# Fitting a nanobody to a DUF4252 protein

The surface this nanobody covers is a largely hydrophobic patch of helices and strands, with a few charged side chains among them. It belongs to a DUF4252 domain-containing protein from Segatella salivae. Both the complexes and the binding outcomes described here come from computation, not measurement.

Target: MKRWLMLALVAFTCSVMFAQNNTDELISQYSKDKHVQYLRVPQFLLKAALTKLKSADAIELAQQVKGVRVLMLDNCGRHKRNSFRKDVNNLLTKGYQEFAKLKDADNDILVLAKGDEKLITEIGVLMTGEKGCKFAQITGEMNPKDISAMVETVMDM

Starting nanobody: QVQLQESGGGLVQAGGSLRLSCAASGSISNALFMGWYRQAPGKEREFVAAILVDGDPFYADSVKGRFTISRDNAKNTVYLQMNSLKPEDTAVYYCAVLKAKSLMWAYWGQGTQVTVSS

Numbering runs sequentially along each chain rather than following an antibody scheme. Every substitution is in the binder, and each design is compared with the reference, the best design up to that point.

## 1. What do L32Y and D56S do?

In CDR1, Leu32 rests on target Ala49 and Leu53; in CDR2, Asp56 forms a salt bridge with target Lys52. The design is predicted to bind far worse. No reliable pose emerges. Tyrosine may crowd the helix, and serine gives up the negative charge, but their effects cannot be separated.

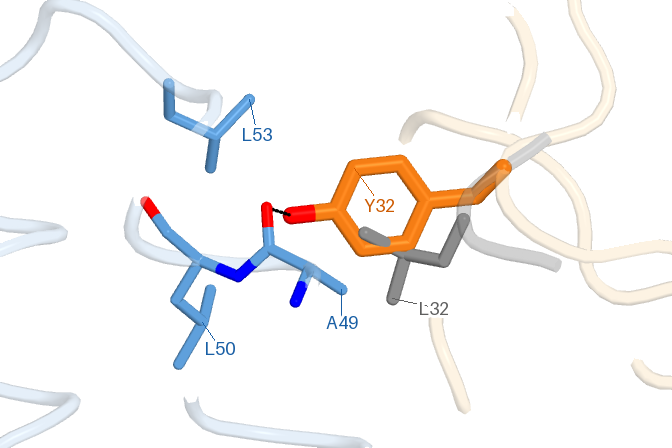
L32Y is shown with the old side chain in gray, the new one in orange, and target Ala49, Leu50 and Leu53 in blue. Here and below, any dashes link polar atoms that lie close in one sampled model; only those that persist from model to model count as bonds in the text.

## 2. How do K101S and M104I fare?

In CDR3, Lys101 only grazes the target, while Met104 lies against target residues including Val125, Lys134, Ala136 and Val154. The predicted effect is neutral, and the reference stays. Ile104 keeps just Ala136 and Val154, while Ser101 makes a backbone hydrogen bond with target Met157. The gain may offset the loss.

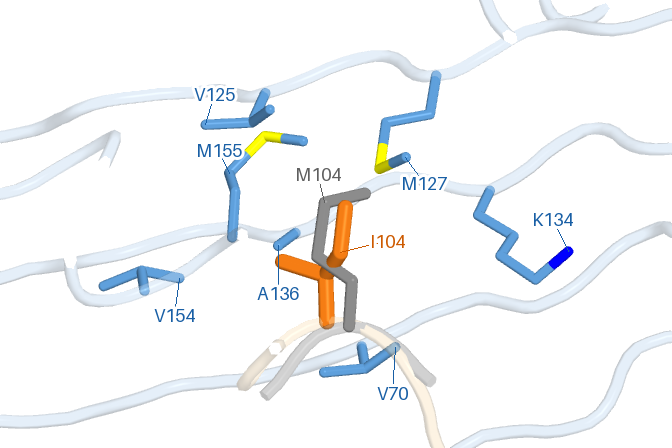
M104I is shown near target Val125, Lys134, Ala136 and Val154.

## 3. What follows from L52Y and L103M?

Binder Leu52 covers target Leu45, Ala48, Ala49 and Lys52. Binder Leu103 touches target Val154 and shares a backbone hydrogen bond with it. The pair is predicted to weaken binding. Its placement is uncertain, so contacts offer no explanation, though tyrosine may be too bulky against the helix.

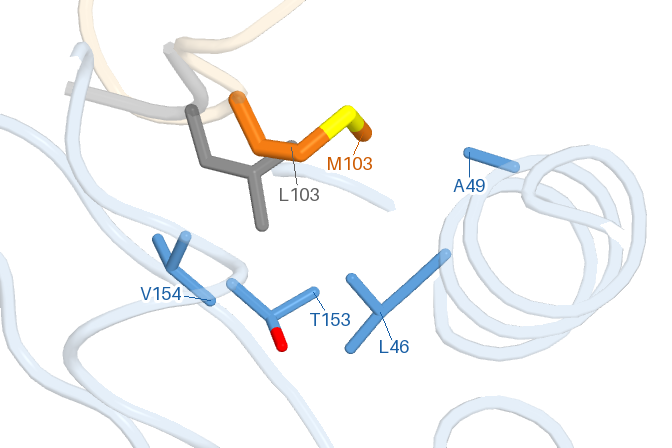
L103M is shown near target Thr153 and Val154.

## 4. What about A50P with D56Y?

Binder Ala50 touches target Leu45, and Asp56 pairs with target Lys52. This design ranks lower. The model cannot place it with confidence. Proline could distort the strand leading into CDR2, and tyrosine cannot form the salt bridge.

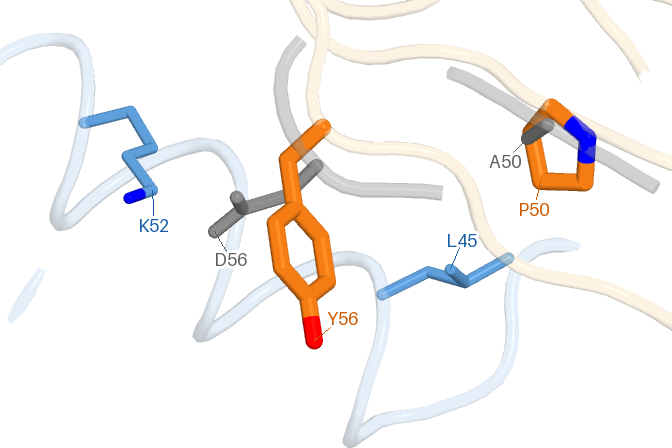
A50P and D56Y are shown with target Leu45 and Lys52.

## 5. How do F33V and W105Y compare?

Binder Phe33 sits on target Val41 and Leu45, and Trp105 on target Met127, Lys134 and Met155. The change is computed to be unfavorable. There is no dependable pose to inspect. Both side chains shrink, so hydrophobic coverage may be lost at either site.

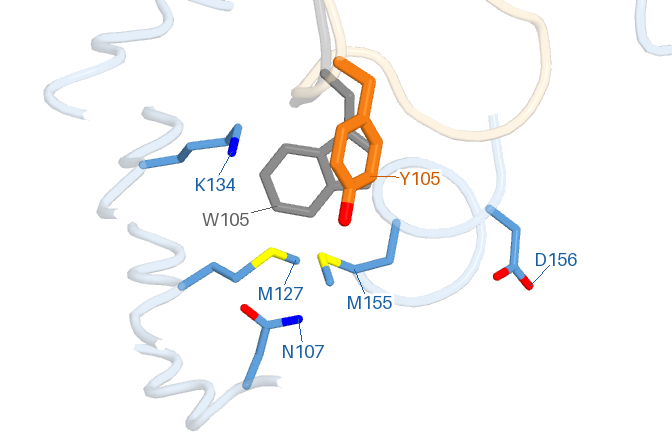
W105Y is shown near target Met127, Lys134 and Met155.

## 6. What happens with A100W and S102R?

In CDR3, Ala100 touches target Leu53, and Ser102 touches target Asp156. The design is predicted to bind better and becomes the reference.

The pose shifts. Trp100 reaches target Leu50, Leu53, Leu61 and Met157, while Arg102 forms a salt bridge with target Asp104. Filling hydrophobic space and pairing charges plausibly both help, even though binder Met104 leaves target Val125 and Lys134.

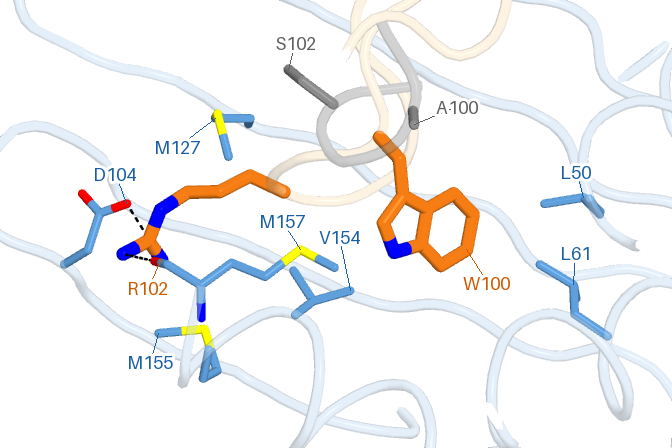
A100W and S102R are shown near target Leu50, Leu61, Asp104 and Met157.

## 7. What do L32G and Y59F bring?

Binder Leu32 now meets target Ala49, Leu50 and Leu53, while Tyr59 only brushes target Phe44. The predicted effect is negative. Gly32 makes no lasting contact, the pose moves, and Trp100 loses target Leu50 and Leu53. Phe59 remains peripheral, so the missing leucine is the likelier cause.

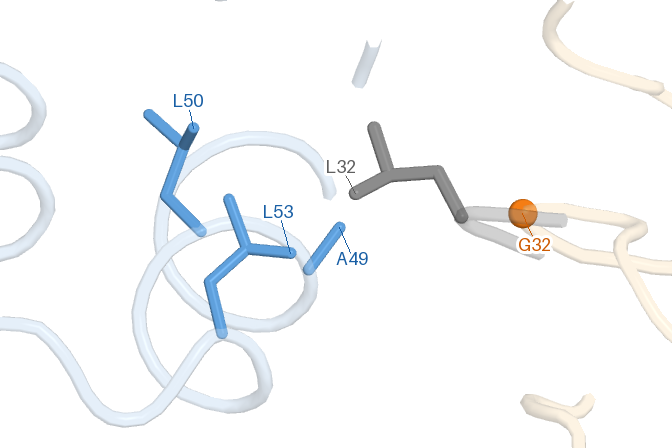
L32G is shown with target Ala49, Leu50 and Leu53.

## 8. Where do F33Y and W105Y lead?

Binder Phe33 contacts target Val41 and Leu45, and Trp105 contacts target Met127 and Lys134. The design ranks below the reference. Tyr33 retains only Leu45, and Tyr105 only Met127. A hydroxyl at position 33 may suit its nonpolar surroundings poorly, although either loss could matter.

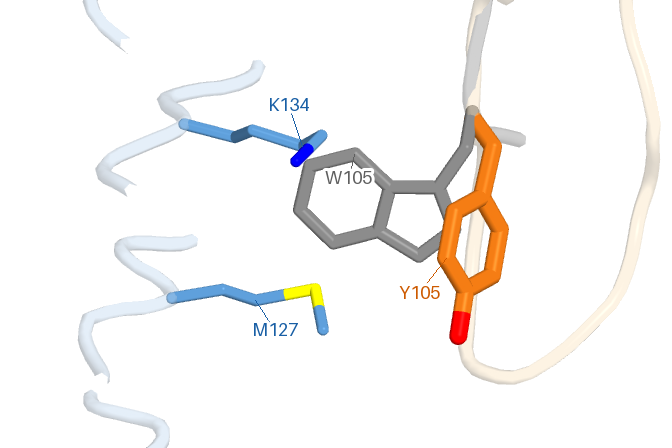
W105Y is shown with target Met127 and Lys134.

## 9. How does the interface take L32I and A50F?

Binder Leu32 lies on target Ala49, Leu50 and Leu53, with Ala50 against target Leu45. Together the substitutions are predicted to weaken binding greatly. No trustworthy pose results. A phenyl ring may not fit where a methyl group sat, and isoleucine branches closer to the backbone than leucine.

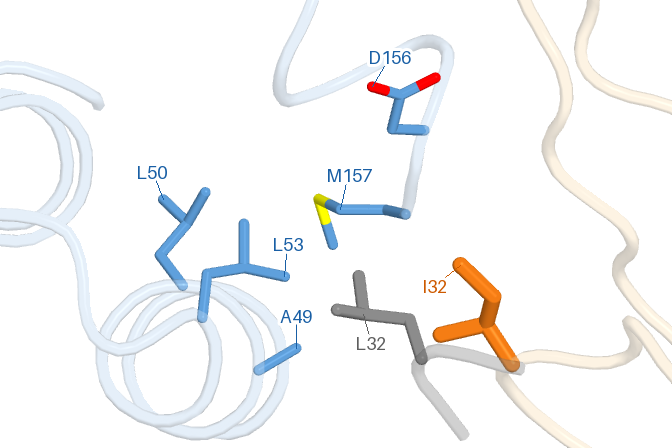
L32I is shown near target Ala49, Leu50 and Leu53.

## 10. What comes of F33E and M104F?

Binder Phe33 covers target Val41 and Leu45, and Met104 now touches target Val68. The result is computed to be highly unfavorable. The binder's position is unresolved. Burying glutamate against hydrocarbon is probably costly, and phenylalanine lacks methionine's flexibility.

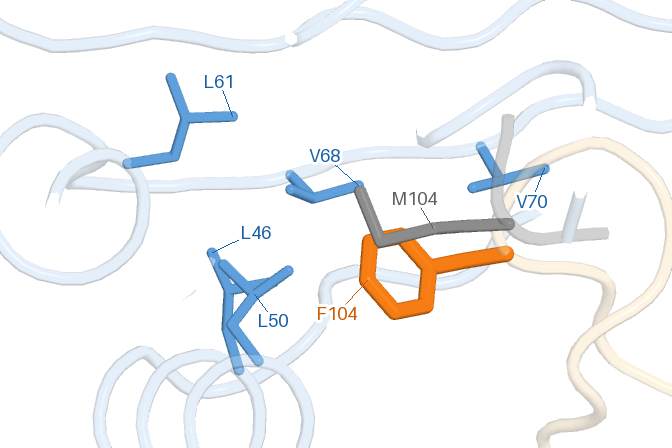
M104F is shown near target Val68 and Val70.

## 11. What is the effect of L32Y with L98A?

Binder Leu32 contacts target Ala49, Leu50 and Leu53, whereas Leu98 skims target Leu39 and Val41. This design ranks much lower. It has no reliable pose. Tyrosine again may crowd the helix, though trimming Leu98 could also remove support for CDR3.

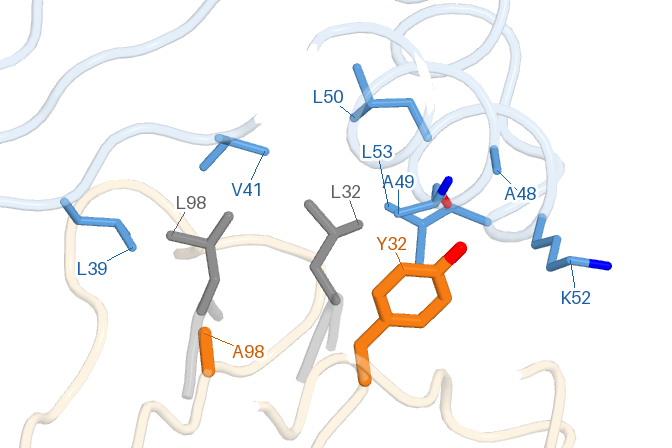
L32Y and L98A, laid onto the earlier design's pose, are shown near target Leu39, Val41, Ala49 and Leu53.

## 12. And L32Y with D56Y?

Binder Leu32 and Asp56 meet the same target helix, one around Ala49 and the other at Lys52. The predicted effect is strongly negative. Placement is again doubtful. Every design with Tyr32 has dropped sharply whatever accompanies it, which suggests a poor fit without isolating it.

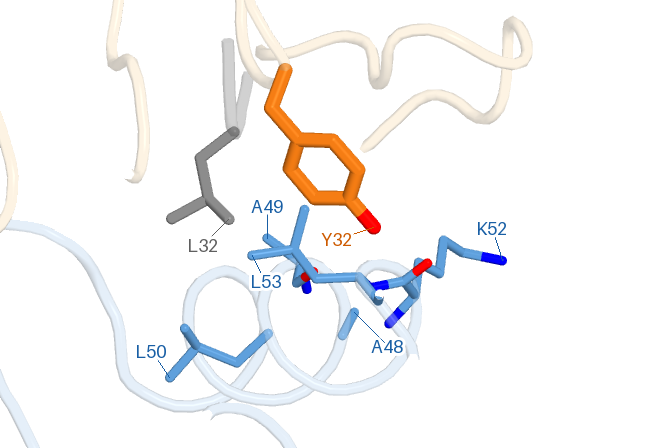
L32Y, laid onto the earlier design's pose, is shown near target Ala49, Lys52 and Leu53.

## 13. How do A50I and L103W perform?

Binder Ala50 touches target Leu45, and Leu103 touches target Val125 and Val154. The design is predicted to bind much worse. The model settles on no convincing complex. Each replacement for Ala50 has ranked lower, hinting at tight space, but tryptophan could also be oversized at position 103.

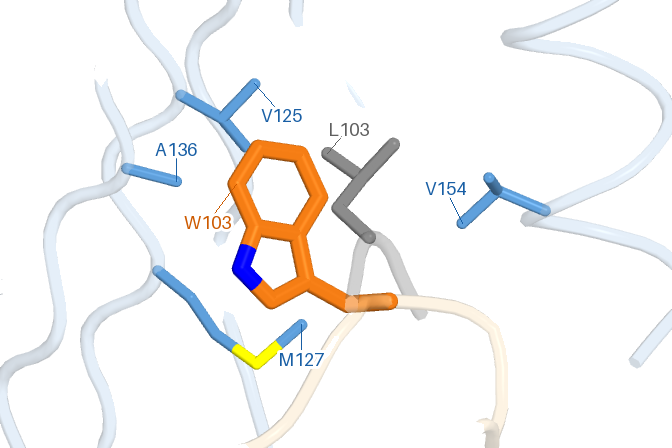
L103W, laid onto the earlier design's pose, is shown near target Val125, Met127 and Val154.

## 14. What do D56E and Y59R change?

Binder Asp56 pairs with target Lys52, while Tyr59 lies at the margin near target Phe44. The design ranks about level, so the reference is kept. Glu56 preserves the salt bridge and Arg59 stays marginal. Unlike serine or tyrosine, glutamate retains the charge, which is probably what position 56 needs.

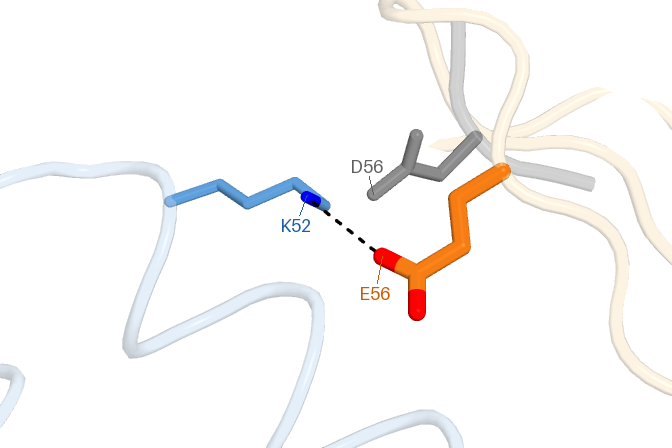
D56E is shown with target Lys52.

## 15. What results from F58L and W105Y?

Binder Phe58 covers target Phe44, Leu45 and Ala48, and Trp105 lies on target Met127 and Lys134. The pair is predicted to strengthen binding, and both substitutions enter the reference.

Leu58 keeps the same partners, while Tyr105 keeps Lys134. Binder Val53, Leu103 and Ala106 gain target Lys52, Met127 and Leu39 respectively, though Glu44 loses target Tyr38 and Ala50 loses target Leu45. The smaller side chains may let the binder settle differently. W105Y also appeared in designs 5 and 8, so those drops may owe more to replacing Phe33, unless Leu58 compensates here.

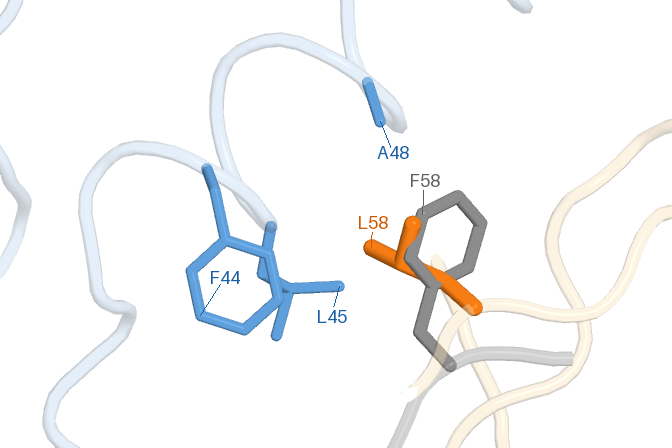
F58L is shown with target Phe44, Leu45 and Ala48.

## 16. How do L32I and F33W work together?

Binder Leu32 rests on target Ala49 and Leu53, beside Phe33 on target Val41 and Leu45. The design ranks far lower. Ile32 loses Leu53 while Trp33 adds Ala49, and CDR2 gives up some packing on the helix. These modest changes do not fully explain the drop, but CDR1 seems to need a precise shape.

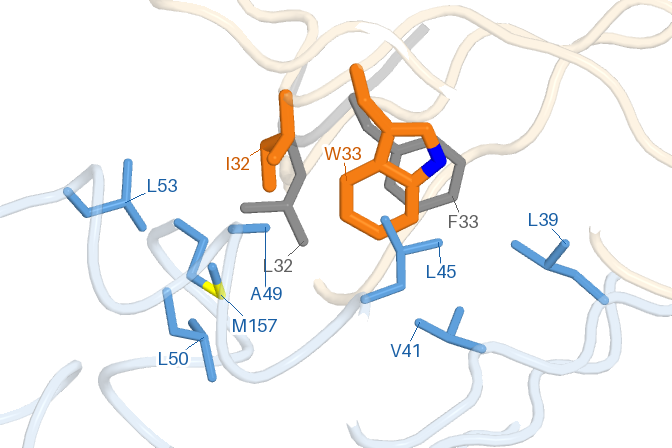
F33W and L32I are shown near target Val41, Leu45, Ala49 and Leu53.

## 17. What happens with W100L and L103F?

Binder Trp100 now touches target Leu50 and Met157, and Leu103 touches target Val125 and Met127. The predicted effect is strongly positive, making this the new reference.

Leu100 lies against target Val154 and Met157, and Phe103 against Met127. Aromatic rings pair well with methionine, and leucine may fit more easily than tryptophan. The contacts alone do not account for so large a gain, and neither substitution is tested separately.

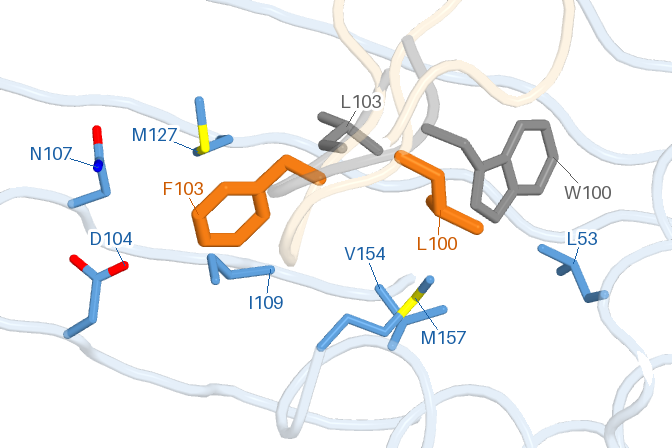
L103F and W100L are shown near target Met127, Val154 and Met157.

## 18. What do F33Y and D54W do?

Binder Phe33 sits on target Val41 and Leu45, and Asp54 forms a salt bridge with target Lys52. The change is computed to be very unfavorable. No dependable pose is found. Removing the acid while adding a hydroxyl to a hydrophobic contact may unsettle both loops.

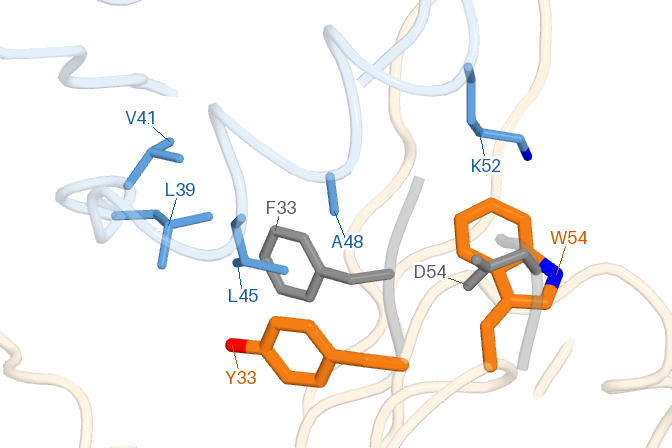
F33Y and D54W are shown near target Val41, Leu45 and Lys52.

## Which design ranks highest?

Design 17 is the best overall and is predicted to bind far better than the starting nanobody, with a confidently modeled interface. It carries F58L, A100L, S102R, L103F and W105Y.

Final nanobody: QVQLQESGGGLVQAGGSLRLSCAASGSISNALFMGWYRQAPGKEREFVAAILVDGDPLYADSVKGRFTISRDNAKNTVYLQMNSLKPEDTAVYYCAVLKLKRFMYAYWGQGTQVTVSS

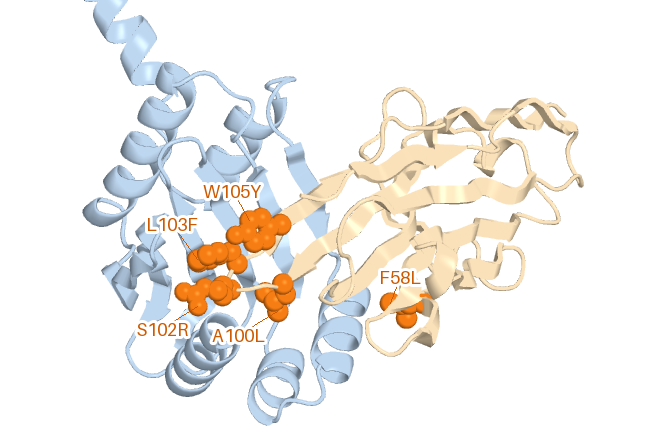
The final complex shows the target in pale blue, the binder in pale orange, and side chains that differ from the start as orange spheres.

## What does this target want from a binder?

The predictions favor hydrophobic coverage of the target surface from Val41 to Leu53, supplied by binder Leu32, Phe33, Phe47, Leu52 and Leu58. Acids at binder positions 54 and 56 meet target Lys52, and glutamate appears acceptable at 56. Framework Tyr37 and Trp108 hydrogen-bond to the backbone of target Arg40 and Tyr38.

In CDR3, they favor Leu100 against target Val154 and Met157, Arg102 paired with target Asp104, and Phe103 on target Met127. Binder Met104 adds packing on target Val68 and Val70, and Tyr105 on target Lys134.

The predictions argue against replacing binder Leu32 or Phe33, enlarging Ala50, or removing either acid, since every design that does so ranks lower. Because all substitutions come in pairs, these preferences for single positions remain inferences.